# Designing a minibinder for ribosome-recycling factor

The target is ribosome-recycling factor from an unclassified Spiroplasma.

Target sequence: MNMQEIIEIKKIEMADVIEMFEDHLTKFRTGRASGIILNSVVVDYYGTPTPIKHLASITSPEAQQLVVTPYDRSLVAPVAAAINKSNLGVTVSNEGGLVRVKVPALTTETRQQIVKEIKKDTENYRVKIRNLRRDANSEIKAAGQNEDWERDVMEIVDKLTKEFIESIDKISAEKEKEVMSI

Starting minibinder, 70 residues: SAEVNRVFNAAMDGYRAVARANPGNDYESKHARRQALKAAIAEIFGTLDLNDAESREVVRRIHEIVEEFQ

In silico complex, binder last:
Amino acid sequence: MNMQEIIEIKKIEMADVIEMFEDHLTKFRTGRASGIILNSVVVDYYGTPTPIKHLASITSPEAQQLVVTPYDRSLVAPVAAAINKSNLGVTVSNEGGLVRVKVPALTTETRQQIVKEIKKDTENYRVKIRNLRRDANSEIKAAGQNEDWERDVMEIVDKLTKEFIESIDKISAEKEKEVMSI
Amino acid sequence: SAEVNRVFNAAMDGYRAVARANPGNDYESKHARRQALKAAIAEIFGTLDLNDAESREVVRRIHEIVEEFQ
């Protein structure tokens, strides 16, 4: 077993855990309105139910607002109606060429519950990193070289583990701040 | 050596094919590229008997290619 192979494989595996964690965190609603909340909304476009994200530009000019600007102005009223029927808890306004969507702020209780879930999920991802360290240590011992070599490689893996754990903690703290800020 | 280059180039051509097919910045594209990279590394080190200096040079060459797709 080659030292460089062990180190490079574990770097790649730990990086994958980081990006899996970042992707996982996108499912948590933050305080800022995002076009994602409209993903389920469809409009009849020439007889075909079509997601509004394909028919309109969706922007967020303020934390609790979305602006939906259909590429075809004739779709403004149907888009407003479809969003209004969607039971998303939003307030919809047709503004002569665009649809303005006011998204209610998260309650303090909801924000606290989201943060609790983030903390729980963060620990699961820390465990994934620590399991990769454990796997690497087993591979190092199975290579069966000498005690000095094993110590040197294990120190490198421990440093990697610390760096990736710190990265998880930073990503988690930034997400918690986003959820609590708006 | 010629054998090192042959094995290296064959394995990294496999990586390049996947990286070109999966150029996105979404998790699924990055994951596909990382899985292909792990496979290329395993092929190189599984086929060649490299000393420490050769291993560091192989890793350096791998990183150069990976940077082409970032």

All structures and binding outcomes here are computed predictions, and none has been checked by experiment.

Round 1. Y27V, K30R and I41V go into helix 2 of the starting binder, and predicted binding is much weaker. Originally, Y27 hydrogen-bonds to target D16 and lies against target E19, M20 and D23. The binder's K30 forms a salt bridge with target E19, and its I41 touches target I9. The variant cannot be placed reliably on the target. The shorter valines may fail to reach their partners, but the three effects cannot be separated.

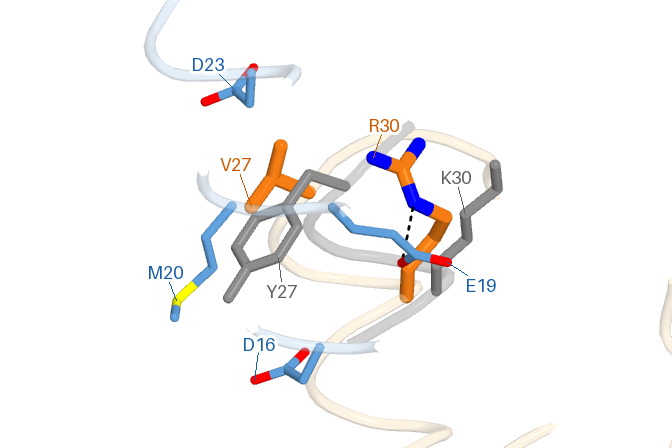
Y27V and K30R beside target D16, E19, M20 and D23, with old side chains in gray, new ones in orange and target residues in blue. Throughout, dashed lines are the polar contacts of just the one model drawn; the discussion ignores those that don't recur across predictions.

Round 2. Y27A, tried alone on the starting design, is expected to reduce affinity. Alanine has neither the hydroxyl nor the broad ring that tyrosine presents to target D16, E19, M20 and D23. Losing these probably explains why no dependable binding arrangement emerges.

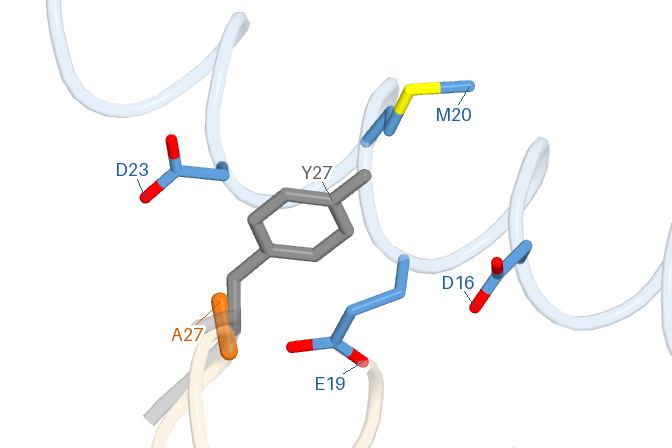
Y27A with target D16, E19, M20 and D23.

Round 3. Y27W puts a larger aromatic residue at the same position, and predicted binding is weaker. Tyrosine's well-defined contacts give way to an uncertain placement. Tryptophan has a different shape and hydrogen-bonding geometry, so a large ring alone does not appear to satisfy the patch around target D16.

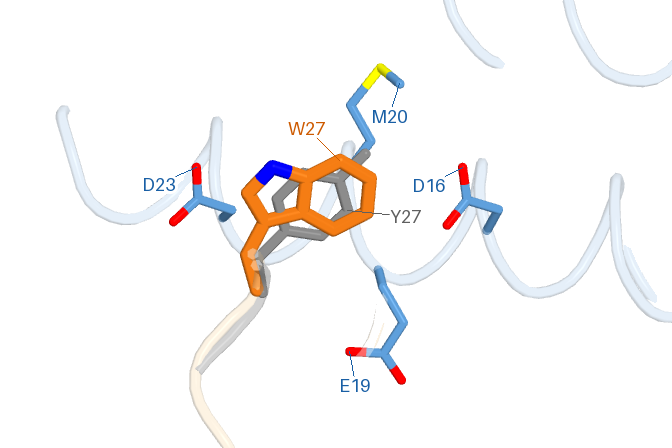
Y27W with target D16, E19, M20 and D23.

Round 4. K38E and I41E in helix 2, together with R56I in helix 3, are expected to reduce affinity sharply. In the current lead, K38 rests on target I9 and I12 and forms a salt bridge with target E13. Binder I41 also meets target I9, while binder R56 only grazes target Q4. The variant has no trustworthy pose, plausibly because the new glutamates bring negative charge to a surface that is partly hydrophobic and already acidic.

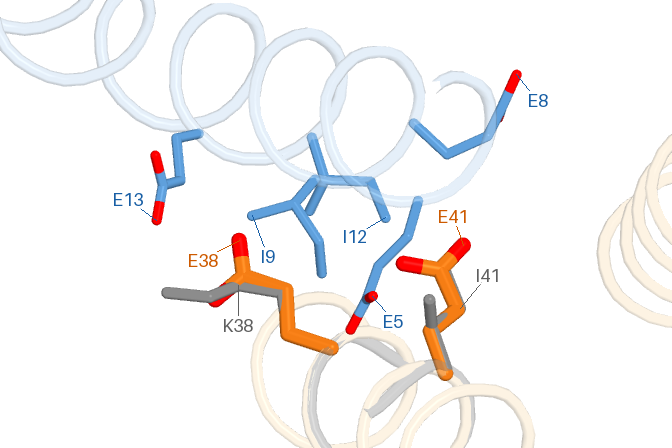
K38E and I41E laid onto the earlier design's pose, with target E5, E8, I9, I12 and E13.

Round 5. With Y27P, predicted binding is about the same. Proline keeps none of tyrosine's contacts around target D16 and makes no lasting ones of its own, and the binder adopts a different pose. The contacts do not explain the tie, and it says little about how proline would suit the original arrangement. The starting design remains the current lead.

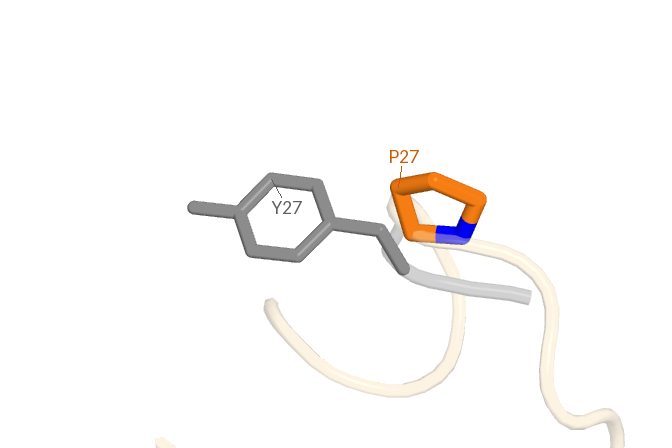
Y27P, with the old binder laid onto the new pose and no target residue close enough to draw.

Round 6. Helix 2 receives Y27F, H31R and G46S, and predicted binding is far weaker. Binder Y27 and H31 both hydrogen-bond to target D16 beforehand, while G46 has no regular partner on the target. Phenylalanine lacks the hydroxyl and arginine reaches farther than histidine, so the bonding around D16 may be disrupted. The new complex is too uncertain to confirm that or to single out one mutation.

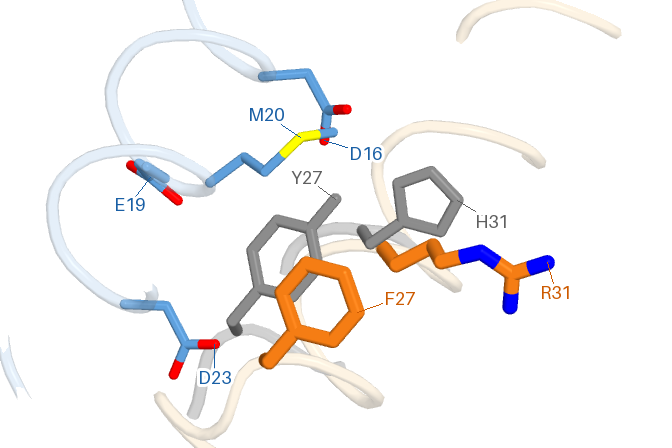
Y27F and H31R laid onto the earlier design's pose, with target D16, E19, M20 and D23.

Round 7. V4E in helix 1, N51S in a loop and E67R in helix 3 are together expected to enhance affinity. None of these positions touches the target consistently before or after, so direct contacts offer no explanation. An effect on the binder's own fold or charge distribution is possible. All three mutations are carried forward into the current lead.

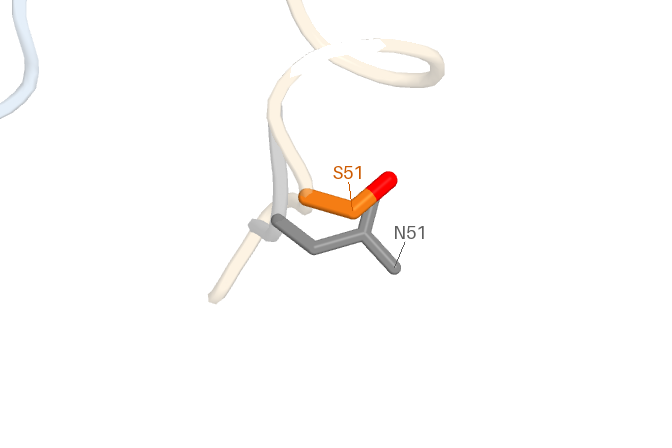
N51S, with no target residue close enough to draw.

Round 8. Y27L is made on this new lead, and predicted binding weakens. Leucine still sits against target E19 and D23, but it loses contact with target M20 and D16, including the hydrogen bond. A smaller, purely hydrophobic side chain seems to do only part of tyrosine's job here, and Y27 stays.

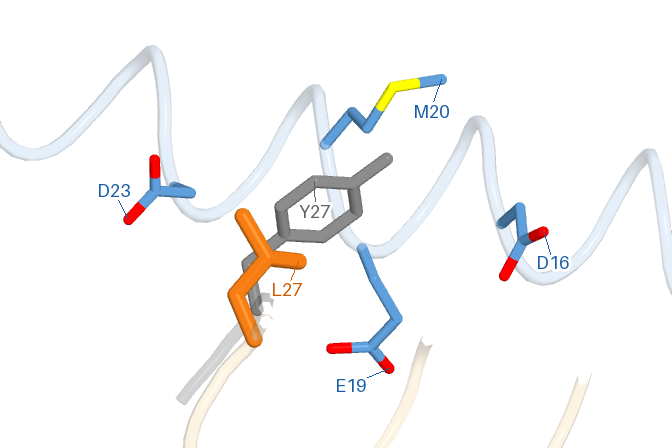
Y27L with target D16, E19, M20 and D23.

Round 9. N5D, in helix 1, makes predicted binding stronger. Neither the asparagine nor the aspartate has a steady partner on the target, so the benefit is presumably indirect. Negative charge near the start of a helix often stabilizes it, which is one possible reason. D5 joins the current lead.

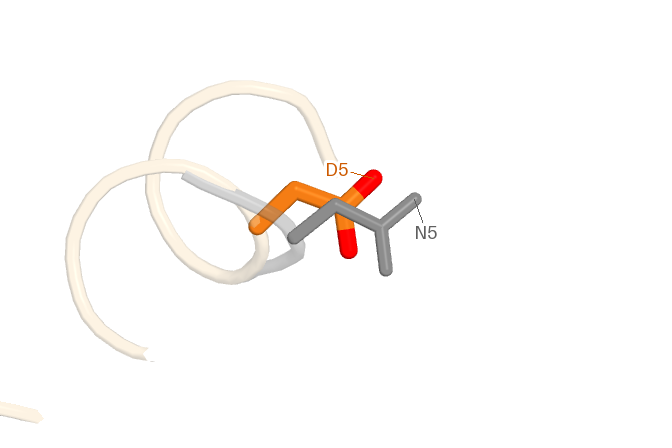
N5D, with no target residue near enough to show.

Round 10. R34E, L37Y and F45W, all in helix 2, are expected to reduce affinity greatly. In the current lead, R34 stretches across target I12, A15 and D16 and pairs with target E19 in a salt bridge. Binder L37 meets target I12, and binder F45 covers target N2, Q4 and E5. No reliable pose is found for the variant. Reversing a charge beside acidic residues probably causes repulsion, and the bulkier rings may also fit poorly.

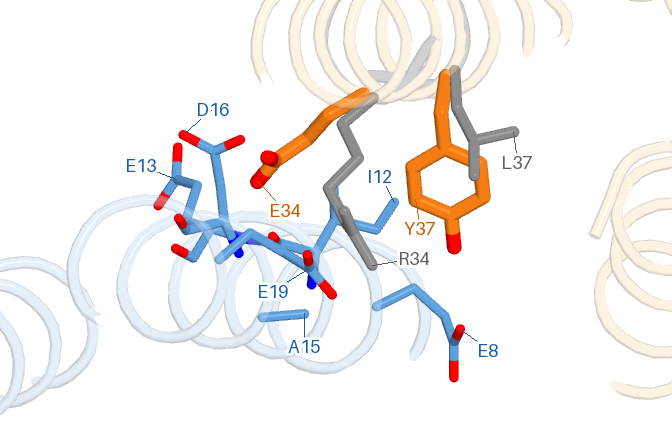
R34E and L37Y laid onto the earlier design's pose, with target E8, I12, E13, A15, D16 and E19.

Round 11. A42R lengthens a side chain in helix 2, and predicted binding is stronger. Alanine only brushes target E5, whereas arginine lies against target I9 and forms a salt bridge with target E13. Both parts of arginine seem useful here, with the hydrocarbon stem covering a hydrophobic residue and the positive tip reaching a nearby acid. The current lead now includes R42.

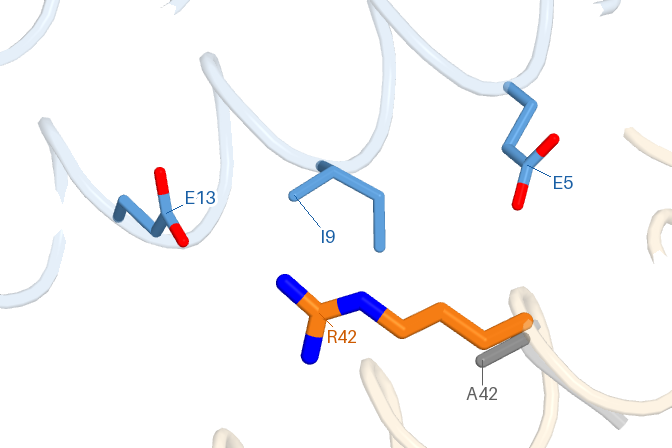
A42R with target E5, I9 and E13.

Round 12. E4V restores the original residue in helix 1 and leaves predicted binding essentially unchanged. Neither residue engages the target steadily, although binder R42 loses its packing against target I9 in the variant. The glutamate from round 7 therefore looks dispensable in this background. With no gain from reverting, the current lead keeps E4.

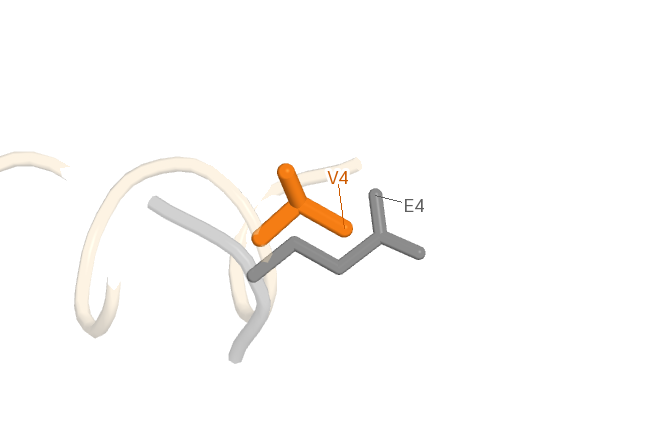
E4V, with no target residue close enough to draw.

Round 13. Y27A and H31R in helix 2 are combined with H63R in helix 3, and predicted binding is weaker. Of tyrosine's partners, alanine retains only target E19, and binder R31 makes no lasting contact, so neither position hydrogen-bonds to target D16 any longer. Binder R63 trades a hydrogen bond with target E8 for a salt bridge, but also comes near the positive target K11. Elsewhere, binder I41 gains contact with target E5, and binder R34 stops packing against target E19. The losses around D16 and the nearby like charge may outweigh the gains.

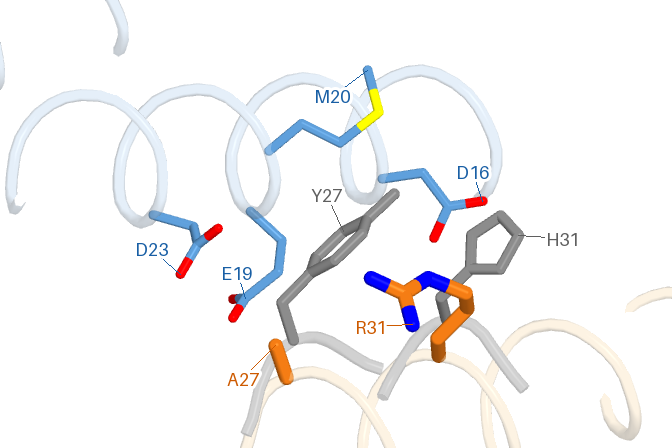
Y27A and H31R with target D16, E19, M20 and D23.

Round 14. Y27L returns, now on a lead carrying D5 and R42, and predicted affinity is about level. Leucine again gives up target D16, but this time it touches target M20 as well as E19 and D23. Binder I41 picks up target E5, while binder R34 loses its packing on target E19. The fuller leucine contact or support from the newer mutations may explain the difference from round 8. The current lead retains tyrosine.

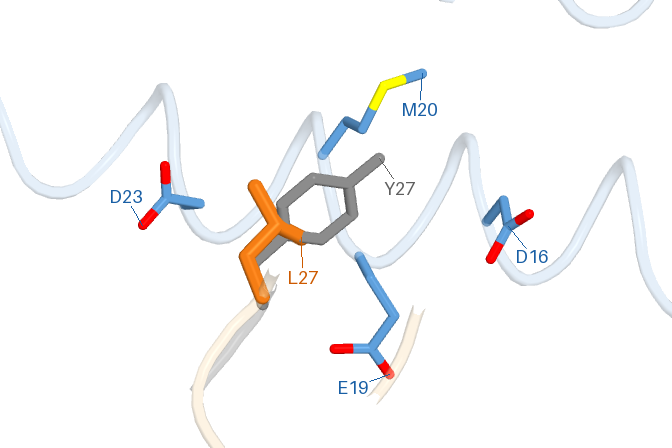
Y27L beside target D16, E19, M20 and D23.

Round 15. F45K, a single mutation in helix 2, is expected to reduce affinity severely. Phenylalanine lies against target N2, Q4 and E5, and with lysine the binder has no convincing placement. Although lysine could in principle pair with target E5, this site appears to value a broad nonpolar face more than an added positive charge.

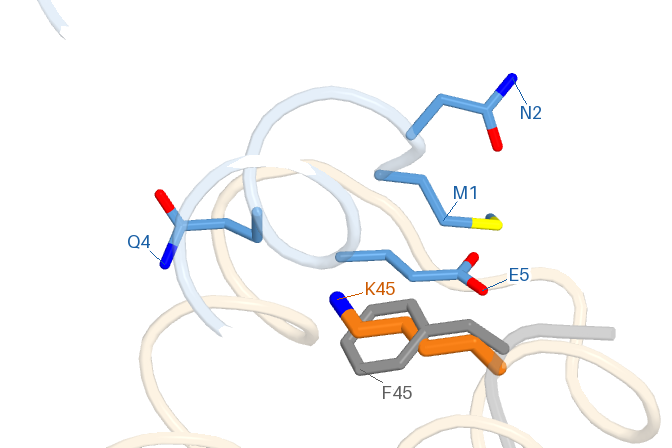
F45K with target M1, N2, Q4 and E5.

Round 16. R56N, in helix 3, makes no appreciable difference to predicted binding. Arginine hardly reaches target Q4, while asparagine forms a hydrogen bond with it. Such a bond may bring little net benefit when both partners could bond to water instead. The mutation is not carried forward.

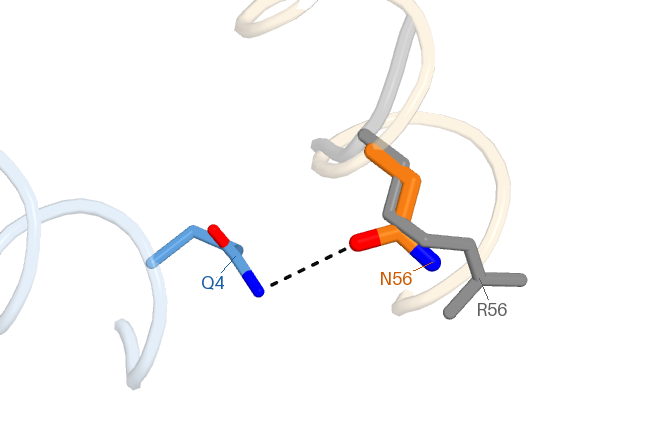
R56N with target Q4.

Round 17. R34I and R42D in helix 2 arrive with S55D in helix 3, and predicted binding is much weaker. In the current lead, R34 forms salt bridges with target D16 and E19, and R42 does so with target E13. Binder S55 hydrogen-bonds to target N2 and touches target Q4. The variant's position on the target is unresolved. Removing arginines and adding aspartates probably spoils the charge match, though no single mutation can be blamed.

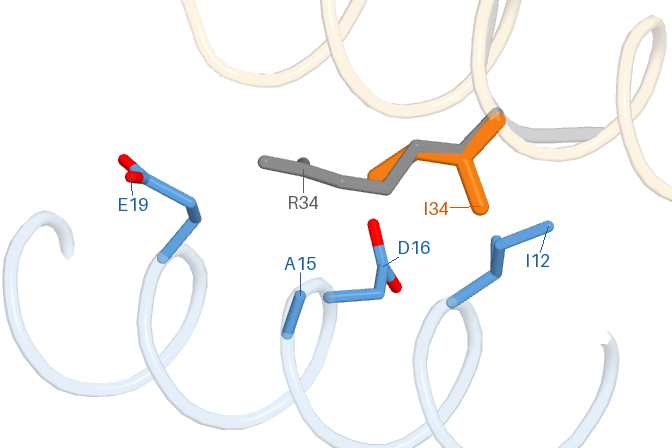
R34I laid onto the earlier design's pose, with target I12, A15, D16 and E19.

Round 18. With K30A, L37F and K38T in helix 2, predicted affinity falls steeply. Beforehand, binder K30 and K38 form salt bridges with target E19 and E13 respectively, and binder L37 and K38 both rest on target I12. No credible pose remains afterward. Alanine and threonine cannot replace the lysines' charge or reach, and phenylalanine may crowd I12, so any of the three could contribute.

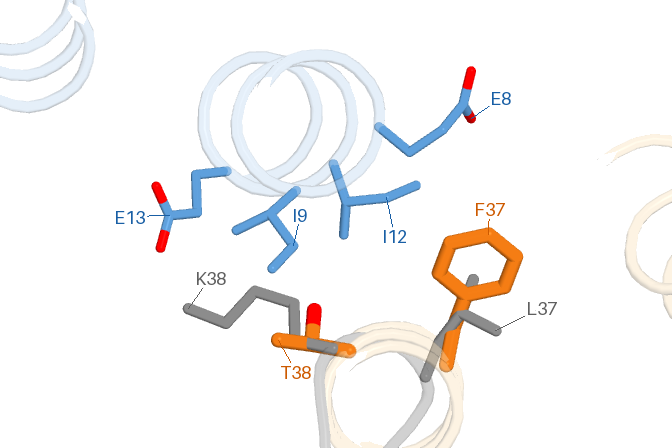
K38T and L37F with target E8, I9, I12 and E13.

The best design overall is the lead from round 11, which carries V4E, N5D, A42R, N51S and E67R. Its predicted binding is much stronger than that of the starting design, and its interface is modelled with confidence.

Final sequence: SAEEDRVFNAAMDGYRAVARANPGNDYESKHARRQALKAAIREIFGTLDLSDAESREVVRRIHEIVREFQ

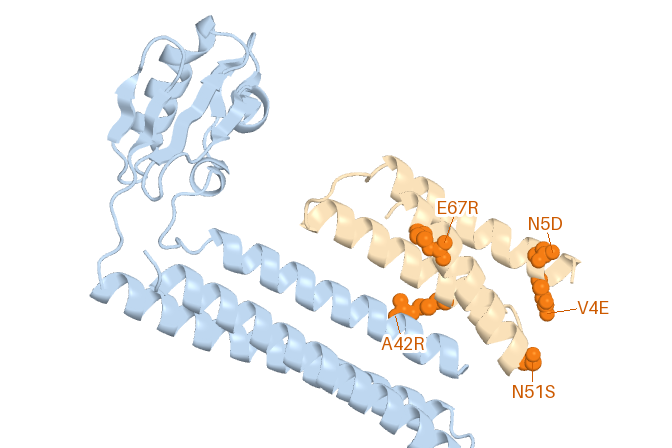
The whole final complex, with the target in pale blue, the binder in pale orange and side chains that differ from the start as orange spheres.

What does this target want from a binder? The predictions favor a helix that lays long, positive side chains along the target's acidic E13, D16 and E19 while covering its hydrophobic I9 and I12. Binder K30, R34, K38 and R42 supply the salt bridges, and L37 and I41 add aliphatic packing. Arginine at 42 has the clearest support, since the other positions are changed only in combinations.

Aromatic residues are favored at either end of this stretch. Binder F45 covers target N2, Q4 and E5, and lysine is a very poor substitute in the predictions. Binder Y27 packs broadly and joins H31 in hydrogen-bonding to target D16. No replacement tried improves on tyrosine, although leucine ties in one background and proline ties in a different pose. On helix 3, the small polar S55 bonds to target N2, while the nonpolar V59 and hydrogen-bonding H63 meet target E8. Positions away from the interface can also improve predicted binding, as N5D shows.

The predictions argue against combinations that put acidic residues on the contact face or strip away its lysines and arginines. They do not reward positive charge everywhere, however. They favor it where a long side chain can reach a target acid while leaving the existing packing and hydrogen bonds intact.